# Designing a minibinder for ribosomal RNA small subunit methyltransferase E

The target was ribosomal RNA small subunit methyltransferase E from Microbacteriaceae, or possibly one domain of it.

Target sequence: MAHHYIDESLDSGDFVRGGRLVLTGAEARHAATVSRLRAGESVRVGDGRGRVATATVESAEASRVALLVDSIEEVAAPSPRLVLVQALAKGDRDELAIQAATELGVDEVVPWQAARSVSRWAGSKEEKGRERWRSIVREASKQSLRARVPEVSGLVALRGVVERAASARILVLEPGAASRLSSVEPDDRDLVLVVGPEGGIAPEELRALQEAGAEAVALGDSVLRTSTAGPAAIAVLSARLGRW

Starting minibinder: MTWREQIRDALNRWRAGEIDEAQFIRIVFDVGDAAGEPAFLESFIPAMDDNDEPQDRPDAVEALLNR

Modelled complex:
């Protein structure tokens, strides 16, 4: 079975038949020391930006794995994009959400410091939290064989969520909303799903989002945990978009 | 009941397993917002955030209520 490696530092211009790719860092160490790749073996290597090479190992050392490109697959960025705005949550619930969302085909995840989030990214925690989310979506992309690693945006407050209404359709997952997510008719705009924390979306936040044009939608009759709502919504929308 | 008594009642129910952590958090914000107590809510967040172990969080909230 061929292994799937992702190295975002690779230059997309090197993804050509007969080209050479060099894995370094953690990917090289994993390939050489854990997977014990040997010269002559075939692997899959992606740049995380849609290019995937089938390549033959020329040499494998702990710090460097040299690969000769045999063939290339290019996976286009999907349009419209699916974006998950996930409120920070305690007990790693936000991390579970973005892991599952990545496996289900999300294109971007946005950490949201919601009014009722009891998890806060302040000071050095902001960059550390974003890097942890990047690590989670990257590992989930490798596990699920995605050619494109989802973007992880910087932390936003409510204003940053509202601003997306200018270029995207915002769907707020709100239990008890009159409209159902399954009844949404997608158009060509990107779809931004907004999921609140355990304590819910504050009333003033919901009002501000709706004033900007966001649509409150329900997903079934049960109240879903913050870790479940986003991934479930992505699955429904992926089917509606004909991706599934 | 006062807003403190409402939150303490919810805390007791959370400790007893009658409600879970998410339900408790929802109650605290609903009660604090209705009572107009933003200073308490601002203190509640770090009481929850600074305690990584779930068994420590009820004690942190109780300490906050006792101040």
């Amino acid at each position: 079975m061929a292994h799937h490696y992702i190295d975002e530092s690779l230059d997309s211009g090197d993804f050509v038949r007969g080209g050479r790719l060099v894995l370094t860092g953690a990917e090289a160490r994993h390939a050489a020391t854990v997977s014990r790749l040997r010269a002559g073996e075939s692997v899959r290597v992606g740049d995380g930006r849609g290019r995937v090479a089938t390549a033959t190992v020329e040499s494998a050392e702990a710090s460097r794995v040299a690969l000769l490109v045999d063939s290339i697959e290019e996976v286009a960025a999907p349009s419209p994009r699916l974006v998950l705005v996930q409120a920070l949550a305690k007990g790693d619930r936000d991390e579970l959400a973005i892991q599952a969302a990545t496996e289900l085909g999300v294109d971007e995840v946005v950490p949201w410091q919601a009014a009722r989030s009891v998890s806060r990214w302040a000071g050095s925690k902001e960059e550390k939290g974003r890097e942890r989310w990047r690590s989670i979506v990257r590992e989930a992309s490798k596990q699920s064989l995605r050619a494109r690693v989802p973007e992880v945006s910087g932390l936003v407050a409510l204003r940053g969520v509202v601003e997306r209404a200018a270029s995207a359709r915002i769907l707020v997952l709100e239990p008890g909303a009159a409209s159902r997510l399954s009844s949404v008719e997608p158009d060509d705009r990107d779809l931004v799903l907004v999921v609140g924390p355990e304590g819910g979306i504050a009333p003033e936040e919901l009002r501000a989002l709706q004033e900007a044009g966001a649509e409150a939608v329900a997903l079934g009759d049960s109240v879903l945990r913050t870790s479940t709502a986003g991934p479930a919504a992505i699955a429904v929308l992926s089917a509606r978009l004909g991706r599934w | 009941m006062t807003w403190r008594e409402q939150i303490r009642d919810a805390l007791n129910r959370w400790r007893a397993g009658e409600i879970d952590e998410a339900q408790f958090i929802r109650i605290v914000f609903d009660v604090g917002d209705a009572a107009g107590e933003p200073a308490f809510l601002e203190s509640f967040i770090p009481a929850m955030d600074d305690n990584d172990e779930p068994q420590d969080r009820p004690d942190a909230v109780e300490a906050l209520l006792n101040r």

Every structure and every effect on binding described here was computed rather than measured.

## 1. D20M+I25T+M48R+R57L

Our first design, D20M+I25T+M48R+R57L, was predicted to diminish binding sharply relative to the starting sequence, which served as the template.

In the template, binder D20 formed a salt bridge with target R225. I25, on the binder's second helix, lay against target V118 and E198; M48, on the third, also met V118; and R57, on the fourth, rested on target K90. The substitutions removed the acid and brought a hydroxyl and a positive charge toward a greasy valine. No reliable complex emerged, so we could not see which change mattered. The template stayed as it was.

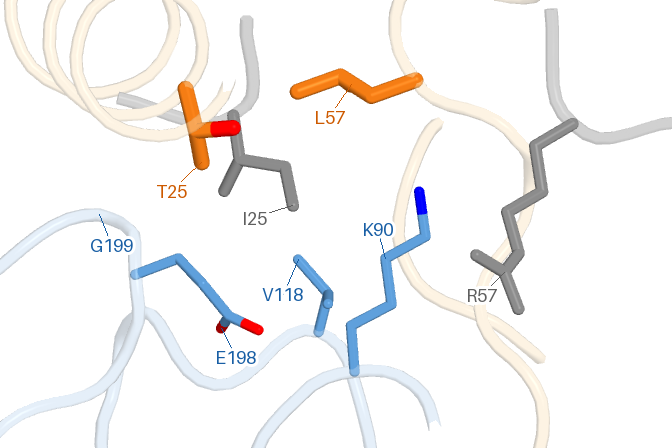
Binder substitutions I25T and R57L beside target K90, V118, E198 and G199, with old side chains in gray, new ones in orange and target residues in blue. Throughout, dashed lines are the polar contacts of just the one model drawn; a bond that most other predictions lack is treated as absent in the text.

## 2. A22L+I45V+D52A+R57N

With A22L+I45V+D52A+R57N, predicted binding again diminished steeply.

Binder L22 still touched target E198, and the shorter V45 still reached target V118 and R120. N57 made a hydrogen bond to target K90, but binder D52 and D49 both lost their salt bridges to that lysine, and D49 lost its backbone hydrogen bond to it too. Binder R26 also let go of the backbone of target G199. New salt bridges from binder E21 to target K90 and R93 apparently did not compensate, and we kept the template.

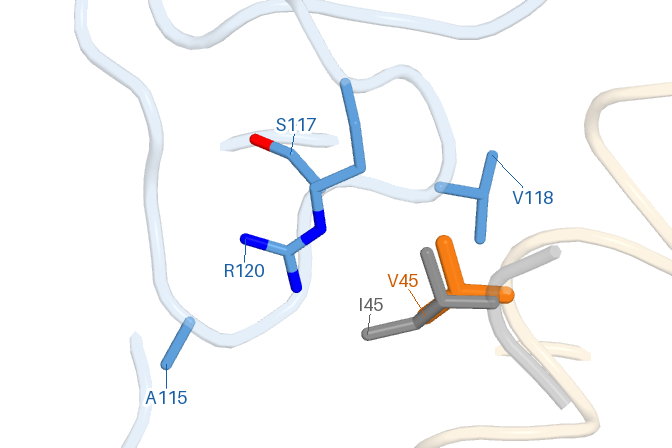
The binder's I45V substitution with target A115, S117, V118 and R120.

## 3. D52S

On its own, D52S left predicted binding essentially unchanged.

Serine in this binder loop could not maintain the aspartate's salt bridge to target K90. Binder D49 lost its bridge to K90 as well, and R26 lost its hydrogen bond to target G199, while E21 came to rest against K90. These polar links therefore seemed dispensable, and were unlikely to explain the previous design's decline by themselves. The serine was not adopted.

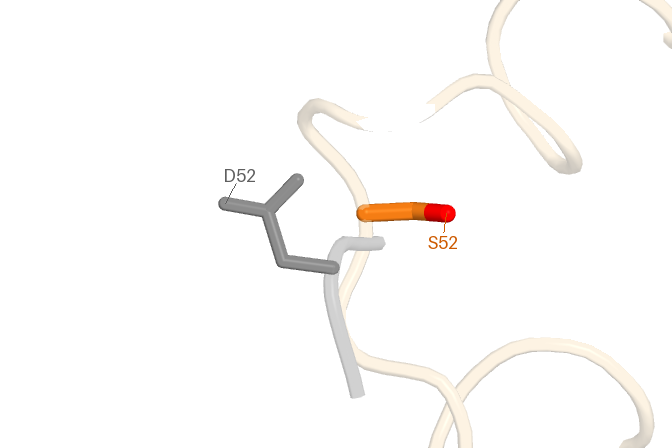
The binder's D52S substitution, with the old binder laid onto the new pose and no target residue near enough to draw.

## 4. I25E+R26I+F29Y+F44L

The combination I25E+R26I+F29Y+F44L was predicted to diminish binding severely.

Binder I25, F29 and F44 had all leaned on target V118, with F29 also against target R116 and R26 against G199. Glutamate at position 25 plausibly put a charge in a nonpolar pocket, close to the like charge of target E198, while leucine offered less surface than F44. That remained an inference, because the binder could not be placed with confidence. The template stood.

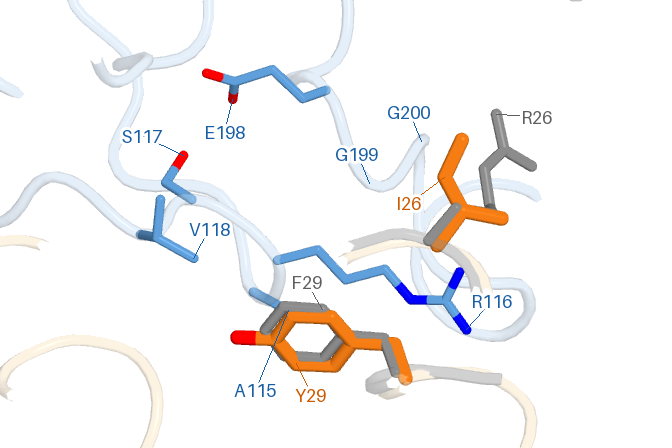
Binder substitutions F29Y and R26I, laid onto the earlier design's pose, near target R116, V118, E198 and G199.

## 5. A22N

A single substitution, A22N, clearly diminished binding in the prediction.

Near the start of the binder's second helix, asparagine touched target E198 just as alanine had. However, the salt bridges from binder D20 to target R225 and from binder D49 to target K125 disappeared. The neutral amide may have disturbed the neighboring D20 without offering a charge pair of its own. We kept alanine.

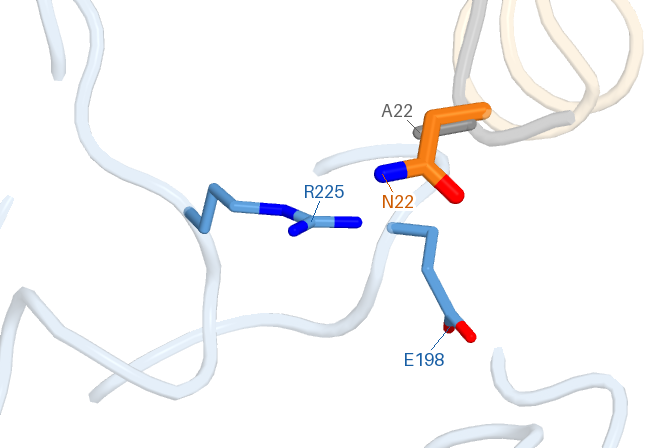
The binder's A22N substitution beside target E198 and R225.

## 6. F29L+D30V+I45V+M48L

Next came F29L+D30V+I45V+M48L, for which the models predicted greatly diminished binding.

Binder F29, I45 and M48 had all met target V118, and their replacements were still hydrophobic, but smaller or differently branched. D30V, meanwhile, removed an acid that had paired with target R116. Either a poorer fit or the missing charge could have been responsible, and without a trustworthy pose we could not separate them. None of these substitutions entered the template.

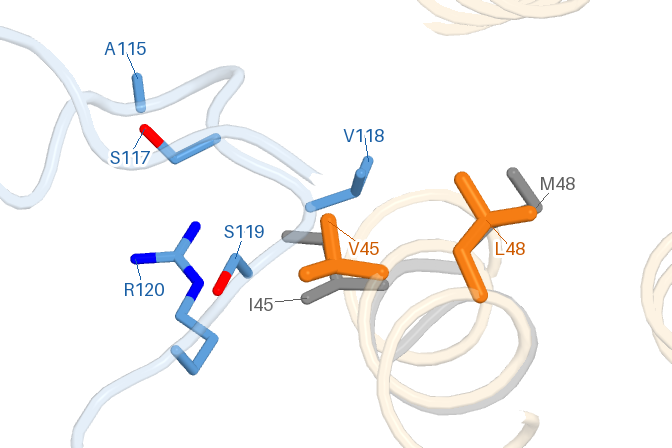
Binder substitutions I45V and M48L, laid onto the earlier design's pose, with target V118, S119 and R120.

## 7. A22L+R26A+I45L+N51D

Predicted binding was also much diminished by A22L+R26A+I45L+N51D.

Here the interface rearranged. Binder L22 reached target K90 and R93 as well as E198, and L45 traded target R120 for R116 while keeping V118. A26 only grazed target E198, and D51 lost the asparagine's faint touch on K90. Binder E21 gained a salt bridge to K90 and F29 moved against target G199, but I25 and F29 both left V118, and D30 parted from R116. The new contacts seemed a poor exchange for that grip on the target's loop, and the template was retained.

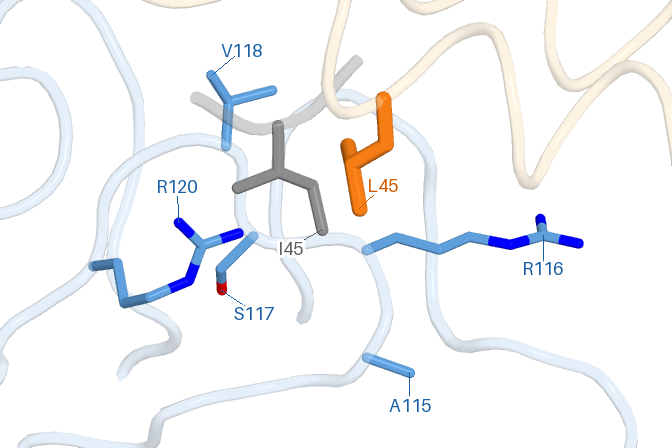
The binder's I45L substitution with target R116, V118 and R120.

## 8. I25T+F44E+M48V+R57K

For I25T+F44E+M48V+R57K, the prediction was a large drop in binding.

Lysine preserved the charge of binder R57 beside target K90, but the other substitutions all altered side chains around target V118. Threonine and valine were shorter than what they replaced, and glutamate exchanged an aromatic ring for a charge that is costly to bury. The pocket probably suffered, although no dependable complex was available to show it. We stayed with the template.

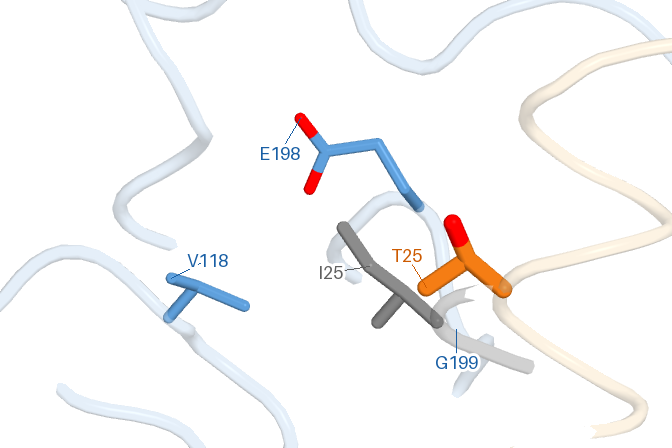
The binder's I25T substitution near target V118, E198 and G199.

## 9. I25F+F44Y+M48F+R57D

The design carrying I25F+F44Y+M48F+R57D was predicted to diminish binding markedly.

This time the binder's side chains around target V118 grew larger, and rigid rings may have crowded the valine. An aspartate at binder position 57 might have suited target K90 better than arginine did, but any benefit was hidden in a design with no well-defined pose. The template again went unchanged.

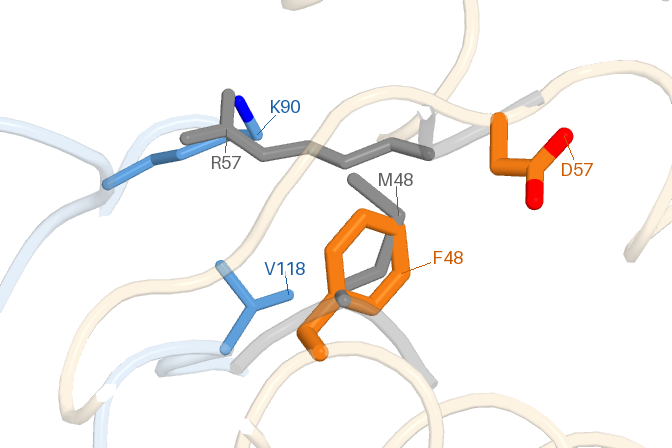
Binder substitutions M48F and R57D with target K90 and V118.

## 10. R8Q+A22D+D33E+P58R

Together, R8Q+A22D+D33E+P58R were predicted to boost binding clearly.

Where binder A22 had simply touched target E198, D22 also formed salt bridges with target R93 and R225. Those arginines plausibly outweighed the repulsion from E198, and the charge was something neither asparagine nor leucine had supplied. Binder E33 kept the aspartate's bridge to target R116 and its proximity to acidic E204. Positions 8 and 58 made no lasting contact before or after.

Elsewhere, the backbone of binder M48 gained a hydrogen bond to target K90, while R26 lost its hydrogen bond to G199 and D49 its salt bridge to K90. A22D offered the most visible explanation, but it was never tested alone. The design became our new template, with all four substitutions.

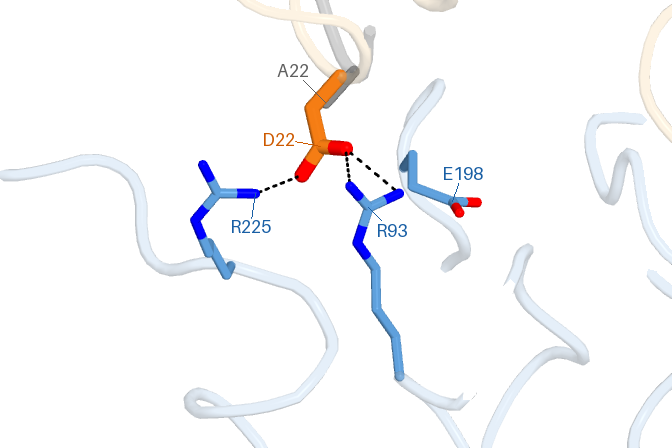
The binder's A22D substitution among target R93, E198 and R225.

## 11. I25L+R26Q+F29Y+R57K

On the new template, I25L+R26Q+F29Y+R57K diminished predicted binding drastically.

These looked like modest changes: different branching against target V118 and E198, a neutral side chain by G199, an added hydroxyl by R116 and V118, and another base beside K90. Yet the binder no longer settled into a credible pose. The fit along its second helix may have been exacting, though no single substitution could be blamed, and we set them all aside.

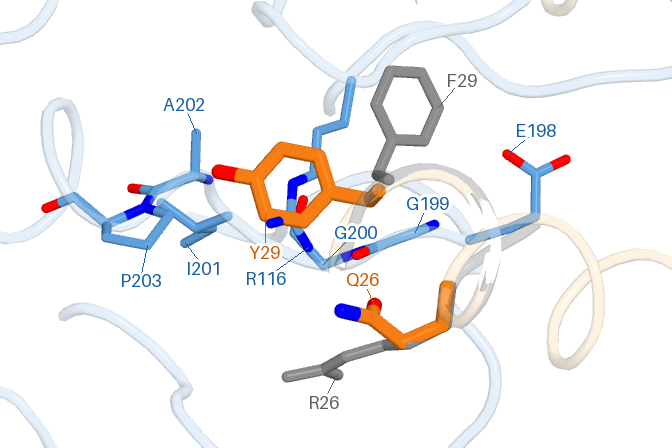
Binder substitutions F29Y and R26Q, laid onto the earlier design's pose, near target R116, E198, G199 and G200.

## 12. R67Q

R67Q made no appreciable difference to predicted binding.

This was the binder's last residue, and neither arginine nor glutamine engaged the target consistently. Removing a charge outside the interface apparently mattered little, so the template kept its arginine.

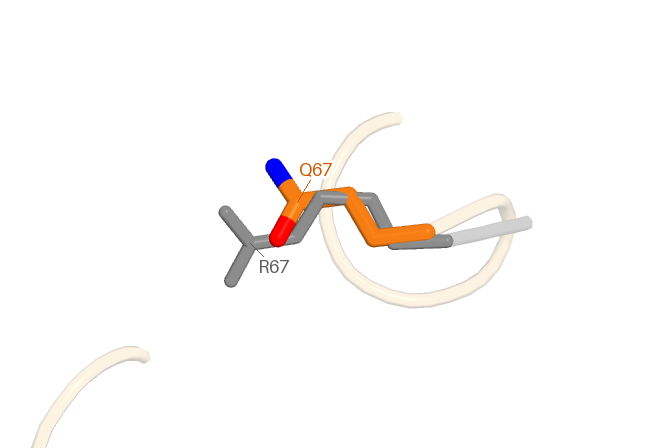
The binder's R67Q substitution, with no target residue close enough to show.

## 13. P46A

A clear boost in predicted binding came with P46A.

Neither proline nor alanine at this position in the binder's third helix held any contact with the target. Nearby, however, the backbone of binder D49 gained a hydrogen bond to the backbone of target V118. Proline lacks an amide hydrogen and tends to kink helices, so alanine may have let this helix sit more favorably against the target's loop. P46A joined the template.

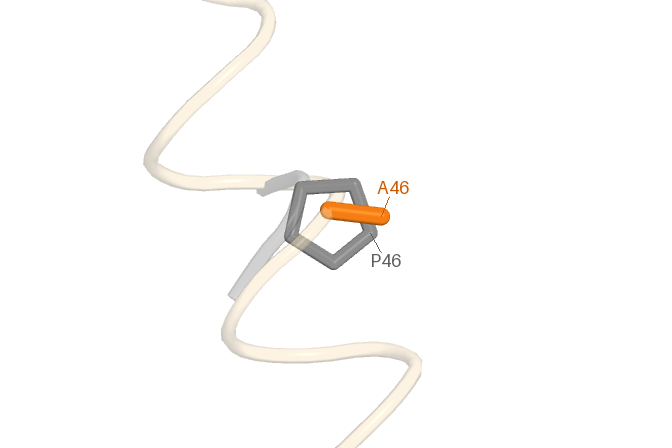
The binder's P46A substitution, with no target residue within drawing range.

## 14. M48L

Made alone, M48L was predicted to diminish binding distinctly.

Like methionine, binder L48 touched target V118 and hydrogen-bonded through its backbone to target K90. The losses were among its neighbors: binder I25 left V118, and D49 lost both its new backbone bond to V118 and its contact with target S119. Branched leucine probably fitted less well than flexible methionine and shifted the surrounding packing. Methionine stayed.

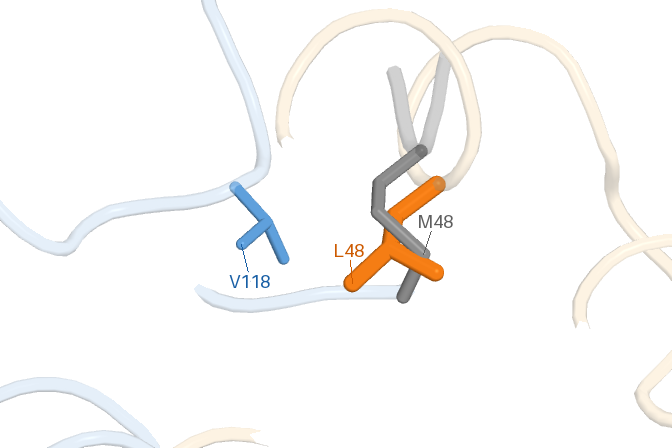
The binder's M48L substitution against target V118.

## 15. E33Q

With E33Q, predicted binding held roughly steady.

The salt bridge from binder E33 to target R116 became a hydrogen bond from Q33. A neutral partner seemed sufficient, perhaps because binder D30 already paired with that arginine and target E204 lay nearby. The template kept its glutamate.

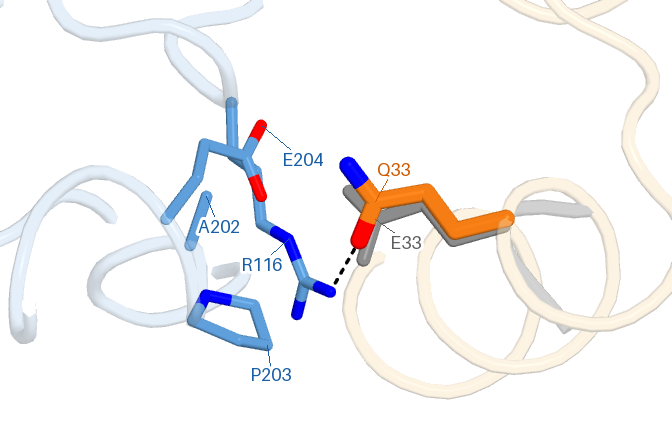
The binder's E33Q substitution near target R116, A202, P203 and E204.

## The final design and what the target favored

The best design was the thirteenth, carrying R8Q+A22D+D33E+P46A+P58R, and it was predicted to bind far better than the start, with a confidently modeled interface.

Final minibinder: MTWREQIQDALNRWRAGEIDEDQFIRIVFDVGEAAGEPAFLESFIAAMDDNDEPQDRRDAVEALLNR

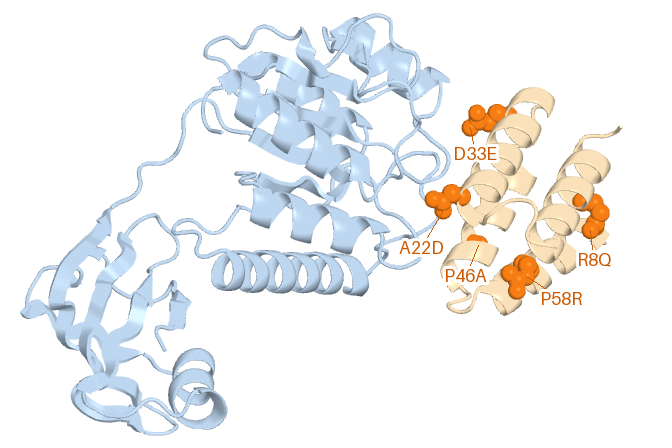
The whole final complex, with the target in pale blue, the binder in pale orange and side chains that differ from the start as orange spheres.

The predictions favored a close hydrophobic fit around target V118, supplied by binder I25, F29, I45 and M48, with methionine preferred over leucine at 48. Backbone hydrogen bonds secured that fit, from binder M48 and D49 to target K90 and from D49 to target V118 and R120. Alanine was favored over proline at binder position 46.

Around this core, the models favored acids facing the target's arginines: binder D20 toward R225, D22 toward R93 and R225, D30 and E33 toward R116, and E42 toward R120. Glutamine served equally well at binder position 33, and the acid at 52 was optional. Binder R26 and R57 lay against target G199 and K90, and were only ever changed in groups, so their individual needs remained unknown.

The predictions argued against asparagine at binder position 22 and, above all, against reworking several side chains at once in and around the V118 pocket, whether the replacements were smaller, bulkier or more polar.